# Mutating an antibody Fv against an ArsR/SmtB family transcription factor

The target was a metalloregulator ArsR/SmtB family transcription factor from Gammaproteobacteria.

Target sequence: MASHAVELLKAMANEWRLMILCQLADGEKTVSELQSILGLSQSALSQHLAVLRRERVVSARKHAQSVSYSLAGEAAPKVMHTLHEVFCEAQGGE

Starting Fv, numbered sequentially along each chain: VH: DVQLVESGGGLVQPGGSRKLSCAASGFTFSDYHMHWVRQAPEMGLEWVAYINDEGNTTYYGDTVKGRFTISRDNPKNTLFLQMTSLRSEDTAMYYCARTKVYEGSKPEWFDYWGQGTSVTVSS VL: NIMLTQSPSSLAVSAGERVTMSCKSTQSHLYGSIFPNPLAWYQQKPGQSPKLLIYWTSNRASGVPDRFTGSGSGTDFTLTINSVQPEDLAVYYCHQNDVPRTFGGGTKLEIK

Predicted structure:
């Protein structure tokens, strides 16, 4: 139980991985779309996606010659929602 | 010094074709994603096309999709835009612009722009 | 497509005045407020190509004077010039890097 929570938090504790998750929150995106938006090298993006996939935060879907990613499970979206509530309130809460 | 020099513009008839070039120097071209951005006379900026650093991923604006092809030759430090089925609304100054491929810092999109090459599609 | 609406379309001010211009998008990512959006500002002086001023909403590009400040979140973004100088005569464009990429229509700044 606590071990799974720690691994989830470790997977999310990176600025680039959080940005990837934010992009996927609006729906599935291909690897090429994510690269174009974020500007990472293919190798750097692949390494981050591998971390997220290993911890089952995202899932990959292969279609024809492209690979797409989407959020997996409910845990990461709930953590992201909490971060949004804590850090992005118009009321000045930090 | 960083330079991006566009060429290949000029006057062309509607329905015609034109291939633009962008010569890069002063930096490692293959470390950059590349773009074409255009500006019609007295108008704002419109993004036209994207190609990644390796040249294997491309995206196009809706107004040019199916008519324009972006490509690059990394050994020759050159970016291209092949334009076909040209229309009067394609009349614009065409800029090439770069975006650094990043592995650890936030990217600065379009941190350098060329001087532009003018394309006029006259009726 | 995400559309960007800039306002005002033009303005004229005296040197030394503070100027604020707006860029509003038609939509944002679900959690776009958690991190600065990849919203950029470009300056285009007469007869020149655009130059990057601000990236990731609030980061000044290298060589950009302190008087330029970017801010905003969600769908509402601003560029502020704290004390306008004569050389700031330009059109200012905002830009978002989602697919397809779009620019705002521009805000033309004139100095009286």
């Amino acid at each position: 139980m606590a071990s799974h929570a720690v691994e989830l938090l470790k997977a999310m504790a990176n600025e680039w991985r959080l940005m990837i998750l934010c992009q996927l929150a609006d729906g599935e995106k291909t690897v090429s779309e994510l690269q174009s938006i974020l500007g990472l090298s293919q190798s750097a993006l692949s390494q981050h996606l591998a971390v997220l996939r290993r911890e089952r935060v995202v899932s990959a879907r292969k279609h024809a010659q492209s690979v797409s990613y989407s959020l997996a499970g409910e845990a990461a979206p709930k953590v992201m929602h909490t971060l949004h509530e804590v850090f992005c309130e118009a009321q000045g809460g930090e | 010094d960083v330079q991006l020099v566009e060429s290949g513009g000029g006057l062309v008839q509607p329905g015609g074709s034109r291939k633009l070039s962008c010569a890069a120097s002063g930096f490692t071209f293959s470390d950059y994603h590349m773009h074409w951005v255009r500006q019609a006379p007295e108008m704002g900026l419109e993004w036209v096309a994207y190609i990644n650093d390796e040249g294997n991923t491309t995206y196009y604006g809706d107004t040019v999709k199916g008519r324009f092809t972006i490509s690059r030759d990394n050994p020759k430090n050159t970016l291209f835009l092949q334009m076909t089925s040209l229309r009067s609304e394609d009349t614009a100054m065409y800029y090439c612009a770069r975006t650094k491929v990043y592995e650890g810092s936030k990217p600065e999109w379009f941190d350098y722009w060329g001087q532009g090459t003018s394309v006029t599609v006259s009726s | 497509n995400i559309m960007l609406t800039q306002s005002p379309s033009s303005l004229a001010v005296s040197a030394g005045e503070r100027v604020t211009m707006s860029c509003k998008s038609t939509q944002s990512h679900l959690y776009g407020s958690i991190f600065p959006n990849p919203l950029a500002w470009y300056q285009q002086k007469p007869g020149q190509s655009p130059k990057l001023l601000i990236y990731w909403t609030s980061n000044r590009a290298s060589g950009v004077p302190d008087r330029f400040t970017g801010s905003g979140s969600g769908t509402d973004f601003t560029l502020t010039i704290n004390s306008v100088q004569p050389e700031d005569l330009a059109v200012y464009y905002c830009h978002q890097n989602d697919v397809p990429r779009t620019f705002g229509g521009g805000t033309k700044l004139e100095i009286k």

Every structure and every effect on binding described here was computed, and none was measured.

## Heavy-chain Pro107Leu

With this CDR-H3 mutation, binding was expected to decrease relative to the starting design. Neither Fv could be placed reliably on the target, so no contact explained the difference. Pro107 stayed.

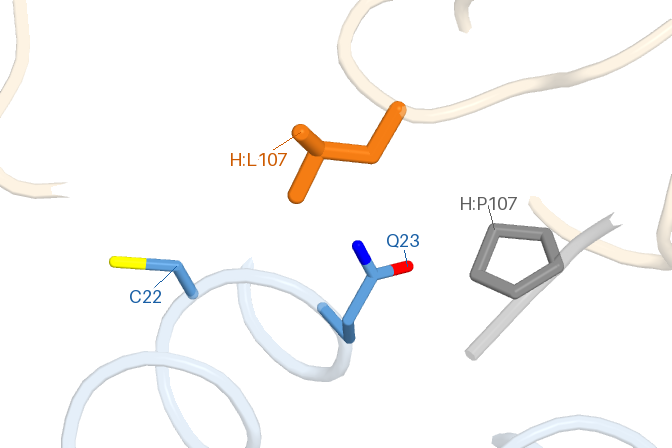
Heavy-chain Pro107Leu near target Cys22 and Gln23, with the old binder overlaid on the new pose (old side chain gray, new orange, target residues blue). The close-ups each come from a single predicted structure, whose polar contacts are dashed; the text follows the consensus of the predictions, so the two can differ.

## Heavy-chain Gly104Ala + light-chain Phe35Pro

This mutant, altered in CDR-H3 and CDR-L1, was predicted to bind less strongly than the start. Its placement was also uncertain, and the two mutations could not be judged separately. Both were dropped.

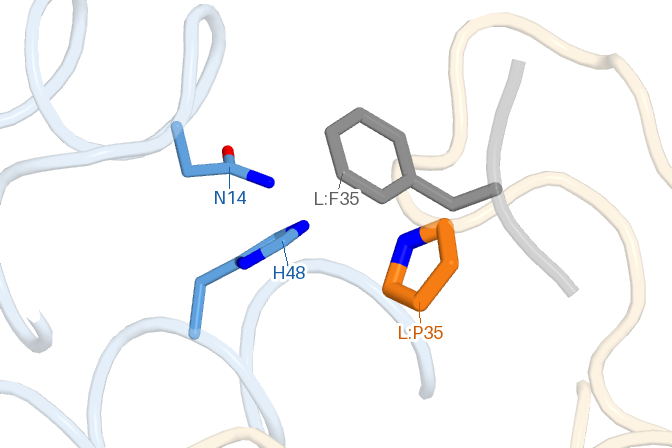
Light-chain Phe35Pro near target Asn14 and His48, with the old binder overlaid on the new pose.

## Light-chain Ser33Gly

For Ser33Gly, predicted binding got worse. The mutation removed a hydroxyl and probably loosened CDR-L1, but without a dependable pose the cause remained unknown. The start was still the best design so far.

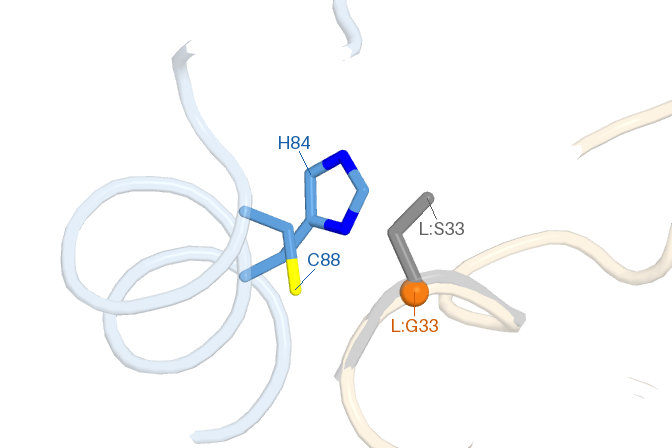
Light-chain Ser33Gly beside target His84 and Cys88.

## Heavy-chain Thr99Arg + light-chain Ser33Gly

The modelled interface for this pair was likely better than the starting one. A defined pose appeared, with Arg99 in CDR-H3 hydrogen-bonding to the backbone of target Ser36, Ile37 and Leu38. Light-chain Gly33 only grazed target Cys88.

Since Ser33Gly alone had done worse, the gain pointed to arginine. Those target residues end a helix, where exposed carbonyls plausibly suit a long, positively charged donor better than a short threonine. Both mutations were carried forward.

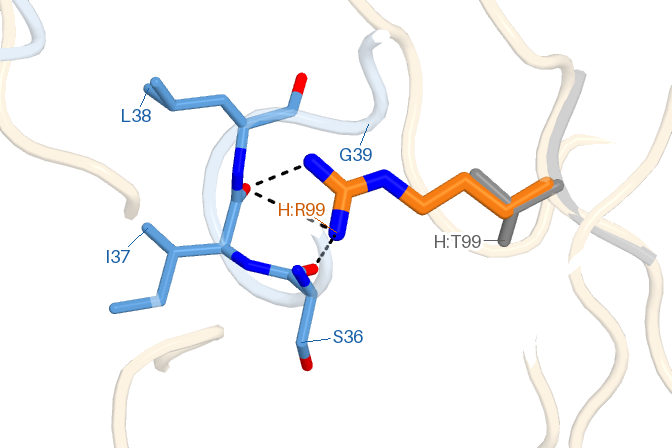
Heavy-chain Thr99Arg beside target Ser36, Ile37, Leu38 and Gly39.

## Heavy-chain Glu103Asp + light-chain Pro38Leu

Here binding was expected to stay about level with the best design so far. Glu103 had hydrogen-bonded to target Ser41, whereas the shorter Asp103 held no lasting contact. Pro38 in CDR-L1 had brushed target Gln23, and leucine added only faint contact with Met19 and Ile37. Gains and losses elsewhere may have cancelled, and the mutant was set aside.

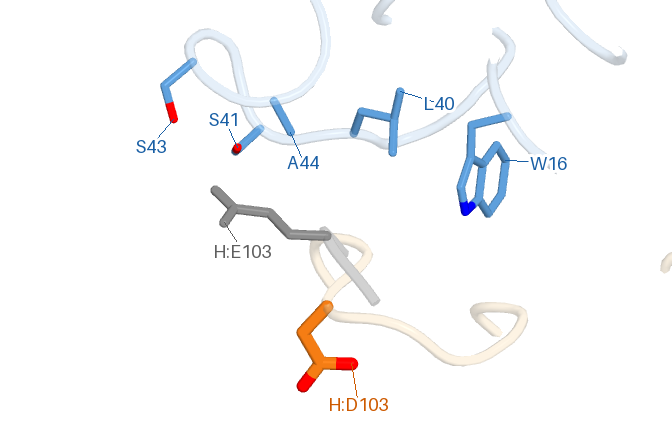
Heavy-chain Glu103Asp near target Trp16, Leu40, Ser41 and Ala44.

## Heavy-chain Glu103Asp + heavy-chain Ser105Pro + light-chain Pro38Leu

This mutant was predicted to bind far more strongly than the best design so far. Asp103 now hydrogen-bonded to both the side chain and backbone of target Ser41 and packed against Ser41 and Ala44. Light-chain Leu38 settled onto target Gln23 and Ile37, and light-chain Asp98 gained a salt bridge with target Lys29.

Only Ser105Pro separated this mutant from the previous one, yet proline, like serine, hardly met the target. It may have stiffened CDR-H3 into a shape that presented Asp103 well. All three mutations were kept.

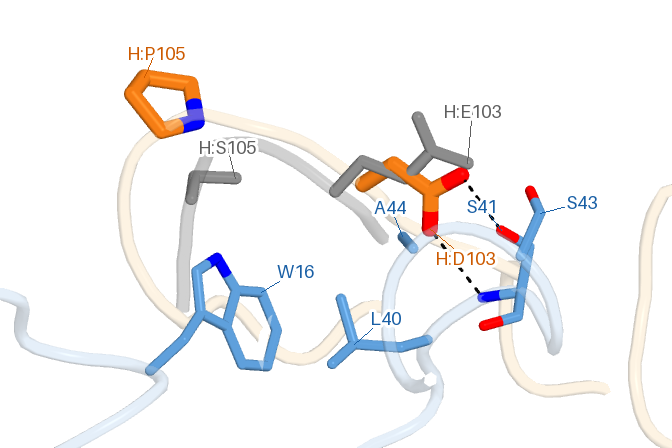
Heavy-chain Glu103Asp and Ser105Pro near target Trp16, Leu40, Ser41 and Ala44.

## Heavy-chain Arg99Ser + heavy-chain Lys106Arg + light-chain Leu38Met

With these mutations, computed binding got much worse. Ser99 lost arginine's bonds to the target helix end. Arg106 kept neither lysine's packing nor its salt bridge with target Glu15, despite having the same charge, and Met38 packed on target Ile37 but not Gln23. Losing Arg99 was a plausible cause, though it was not isolated. None was adopted.

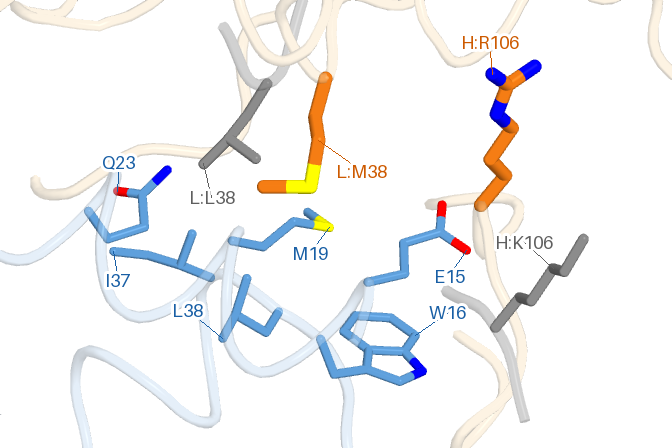
Light-chain Leu38Met and heavy-chain Lys106Arg near target Glu15, Met19, Gln23 and Ile37.

## Light-chain Gly33Ser

The predicted interface for this reversion was likely better than that of the best design so far. Where glycine had merely skimmed target Cys88, serine hydrogen-bonded to the side chain and backbone of target His84. A small hydroxyl seemed to suit this helix surface, in agreement with the earlier lone Ser33Gly result. Ser33 was carried forward.

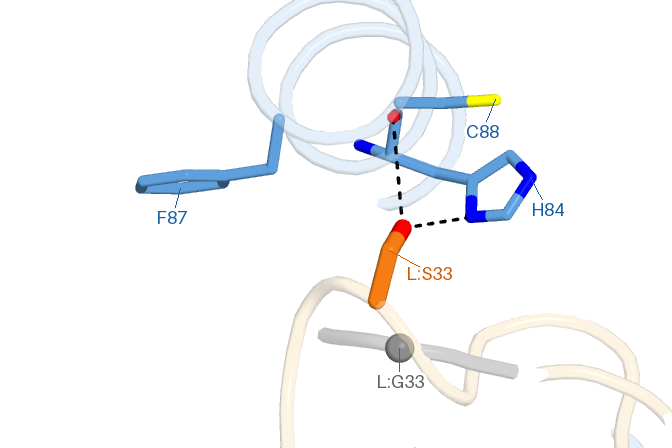
Light-chain Gly33Ser beside target His84, Phe87 and Cys88.

## Light-chain Ile34Leu + light-chain Asn97Phe

Binding was expected to fall sharply with this pair. Ile34 had nestled among target Leu18, Cys22, Met80, Leu83 and His84, but leucine packed only on Leu83. The two side chains are isomers, so shape may matter in this largely hydrophobic patch. In CDR-L3, Phe97 could not make asparagine's hydrogen bond to the backbone of target Ile37. Either loss could have contributed, and both mutations were discarded.

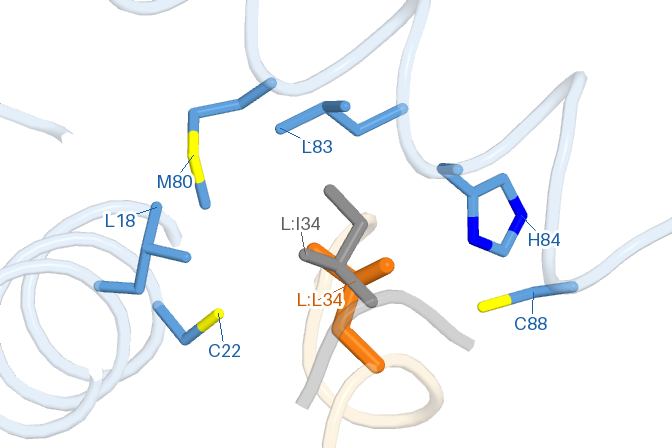
Light-chain Ile34Leu among target Leu18, Cys22, Met80, Leu83 and His84.

## Light-chain Ser28Tyr + light-chain Tyr31Phe + light-chain Leu38Lys

This CDR-L1 mutant was predicted to bind far less strongly than the best design so far. Tyr31 had lain against target Ala25, Met80, His81 and His84, while phenylalanine packed on Cys22 instead. Lys38 made only glancing contact with target Ile37, a poor partner for a charge, and Tyr28 lost serine's light touch on target Asp26. Heavy-chain contacts also disappeared, suggesting a wider shift. None was kept.

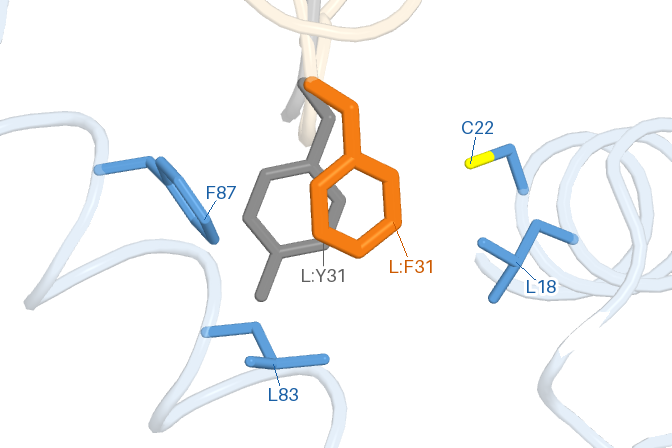
Light-chain Tyr31Phe near target Leu18, Cys22, Leu83 and Phe87, with the old binder overlaid on the new pose.

## Heavy-chain Glu54Asp + heavy-chain Asn56Ser + light-chain Arg101Pro

For this combination, predicted binding got much worse. Both CDR-H2 positions stayed in marginal contact with target Gln42. The clearer change was in CDR-L3, where Arg101 had hydrogen-bonded to the backbone of target Ser36 and proline had no donor to offer. That made Arg101Pro the likeliest cause, without proving it. The mutant was dropped.

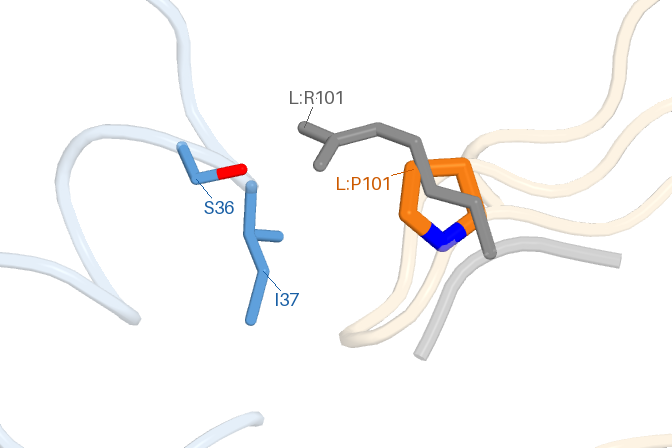
Light-chain Arg101Pro beside target Ser36 and Ile37.

## Heavy-chain Glu54Leu + heavy-chain Asp103Phe + light-chain Ser33Thr

The modelled interface here was likely far worse than that of the best design so far, and the Fv no longer had a reliable placement. Phenylalanine cannot reproduce Asp103's side-chain hydrogen bonding to target Ser41, and threonine's extra methyl might crowd target His84. Glu54 had scarcely contacted the target. These explanations remained guesses, and no mutation was retained.

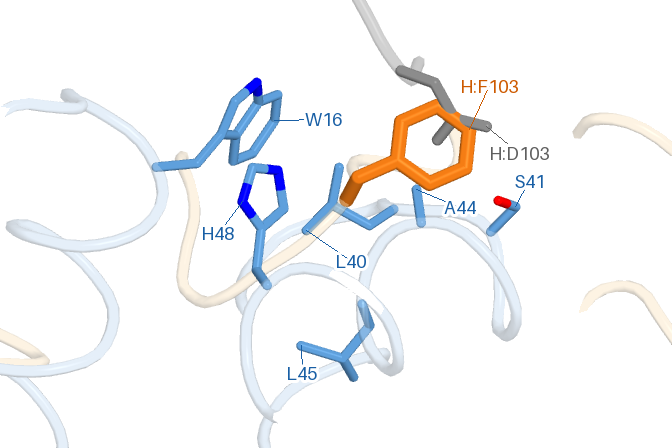
Heavy-chain Asp103Phe near target Trp16, Leu40, Ser41 and Ala44, with the mutant overlaid on the earlier design's pose.

## Heavy-chain Gly104Phe + light-chain Ser33Asn + light-chain Val99Ile

With this mutant, binding was expected to decrease greatly. Asn33 packed on target His84 and Cys88 but lost serine's hydrogen bonds. Phe104 preserved glycine's backbone bond to target Trp16, yet heavy-chain Lys106 and Pro107 came off target Glu15, perhaps because the bulky ring disturbed CDR-H3. Light-chain Ile99 packed more fully than valine on target Glu33 and Ile37, apparently without compensating. All three were left behind.

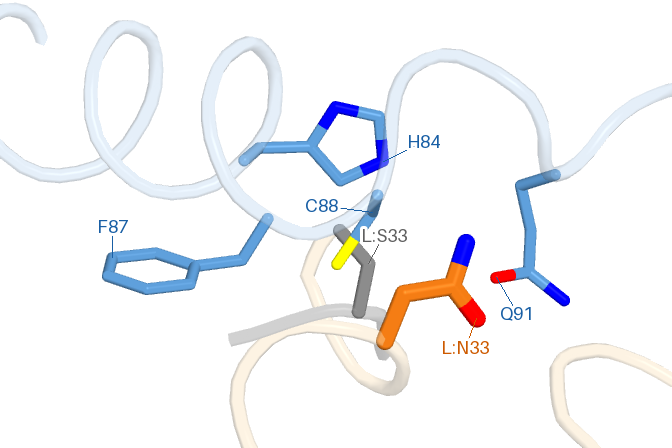
Light-chain Ser33Asn beside target His84, Phe87, Cys88 and Gln91.

## Light-chain Arg101Val

This mutant was predicted to bind much less strongly than the best design so far. Like proline, valine lost the bond to the backbone of target Ser36, and heavy-chain Lys106 and Pro107 again left target Glu15. New hydrogen bonds elsewhere did not offset this. As a lone mutation, it isolated Arg101, which probably helps hold the whole Fv in position. Arginine stayed.

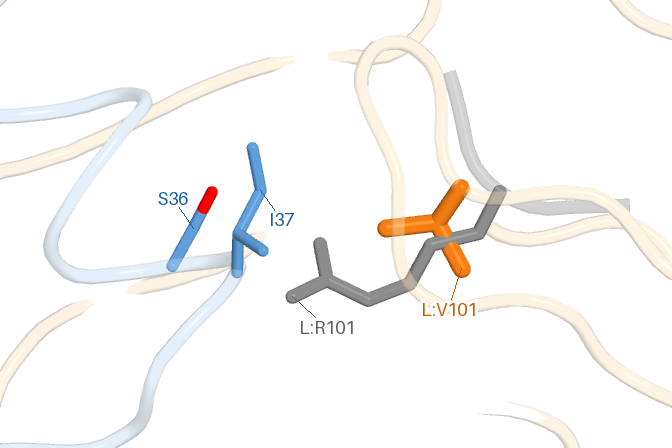
Light-chain Arg101Val beside target Ser36 and Ile37.

## Light-chain Ser28Leu + light-chain Tyr31Asn

For this pair, computed binding got far worse, and neither new residue held a contact. Ser28 had only brushed target Asp26, so losing Tyr31's broad packing surface seemed the larger cost. However, both Tyr31 replacements came with a Ser28 mutation, so the two positions were never separated. The mutant was not adopted.

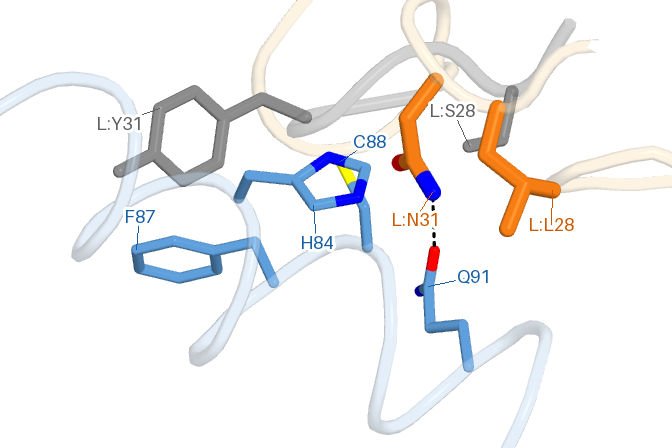
Light-chain Tyr31Asn and Ser28Leu near target His84, Phe87, Cys88 and Gln91, with the old binder overlaid on the new pose.

## What this target wants from a binder

The best design overall carried heavy-chain Thr99Arg + Glu103Asp + Ser105Pro and light-chain Pro38Leu, with light-chain Ser33 restored. It had a confidently modelled interface and was predicted to bind far better than the start.

Final sequence: VH: DVQLVESGGGLVQPGGSRKLSCAASGFTFSDYHMHWVRQAPEMGLEWVAYINDEGNTTYYGDTVKGRFTISRDNPKNTLFLQMTSLRSEDTAMYYCARRKVYDGPKPEWFDYWGQGTSVTVSS VL: NIMLTQSPSSLAVSAGERVTMSCKSTQSHLYGSIFPNLLAWYQQKPGQSPKLLIYWTSNRASGVPDRFTGSGSGTDFTLTINSVQPEDLAVYYCHQNDVPRTFGGGTKLEIK

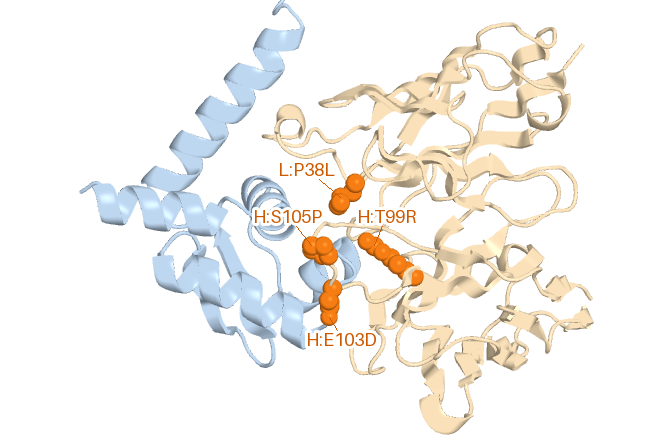
The final complex, with the target pale blue, the binder pale orange and side chains differing from the start as orange spheres.

The predictions favored hydrogen-bond donors aimed at the backbone of target Ser36 to Leu38. Heavy-chain Arg99 and light-chain Arg101 had the strongest support, with light-chain Asn97 alongside. At target Ser41 they favored heavy-chain Asp103, when accompanied by Pro105.

On the light chain, they favored a small hydroxyl, Ser33, against target His84. Less directly, they supported branched Ile34 in the patch around target Leu18 and Met80, aromatic Tyr31 beside it, and nonpolar Leu38 on target Gln23 and Ile37.

The predictions argued against shortening either arginine or changing light-chain Ser33. Mutants with bulky rings at heavy-chain 103 or 104 or light-chain 97 also fared poorly, as did several containing seemingly conservative swaps, though always in combination with other mutations.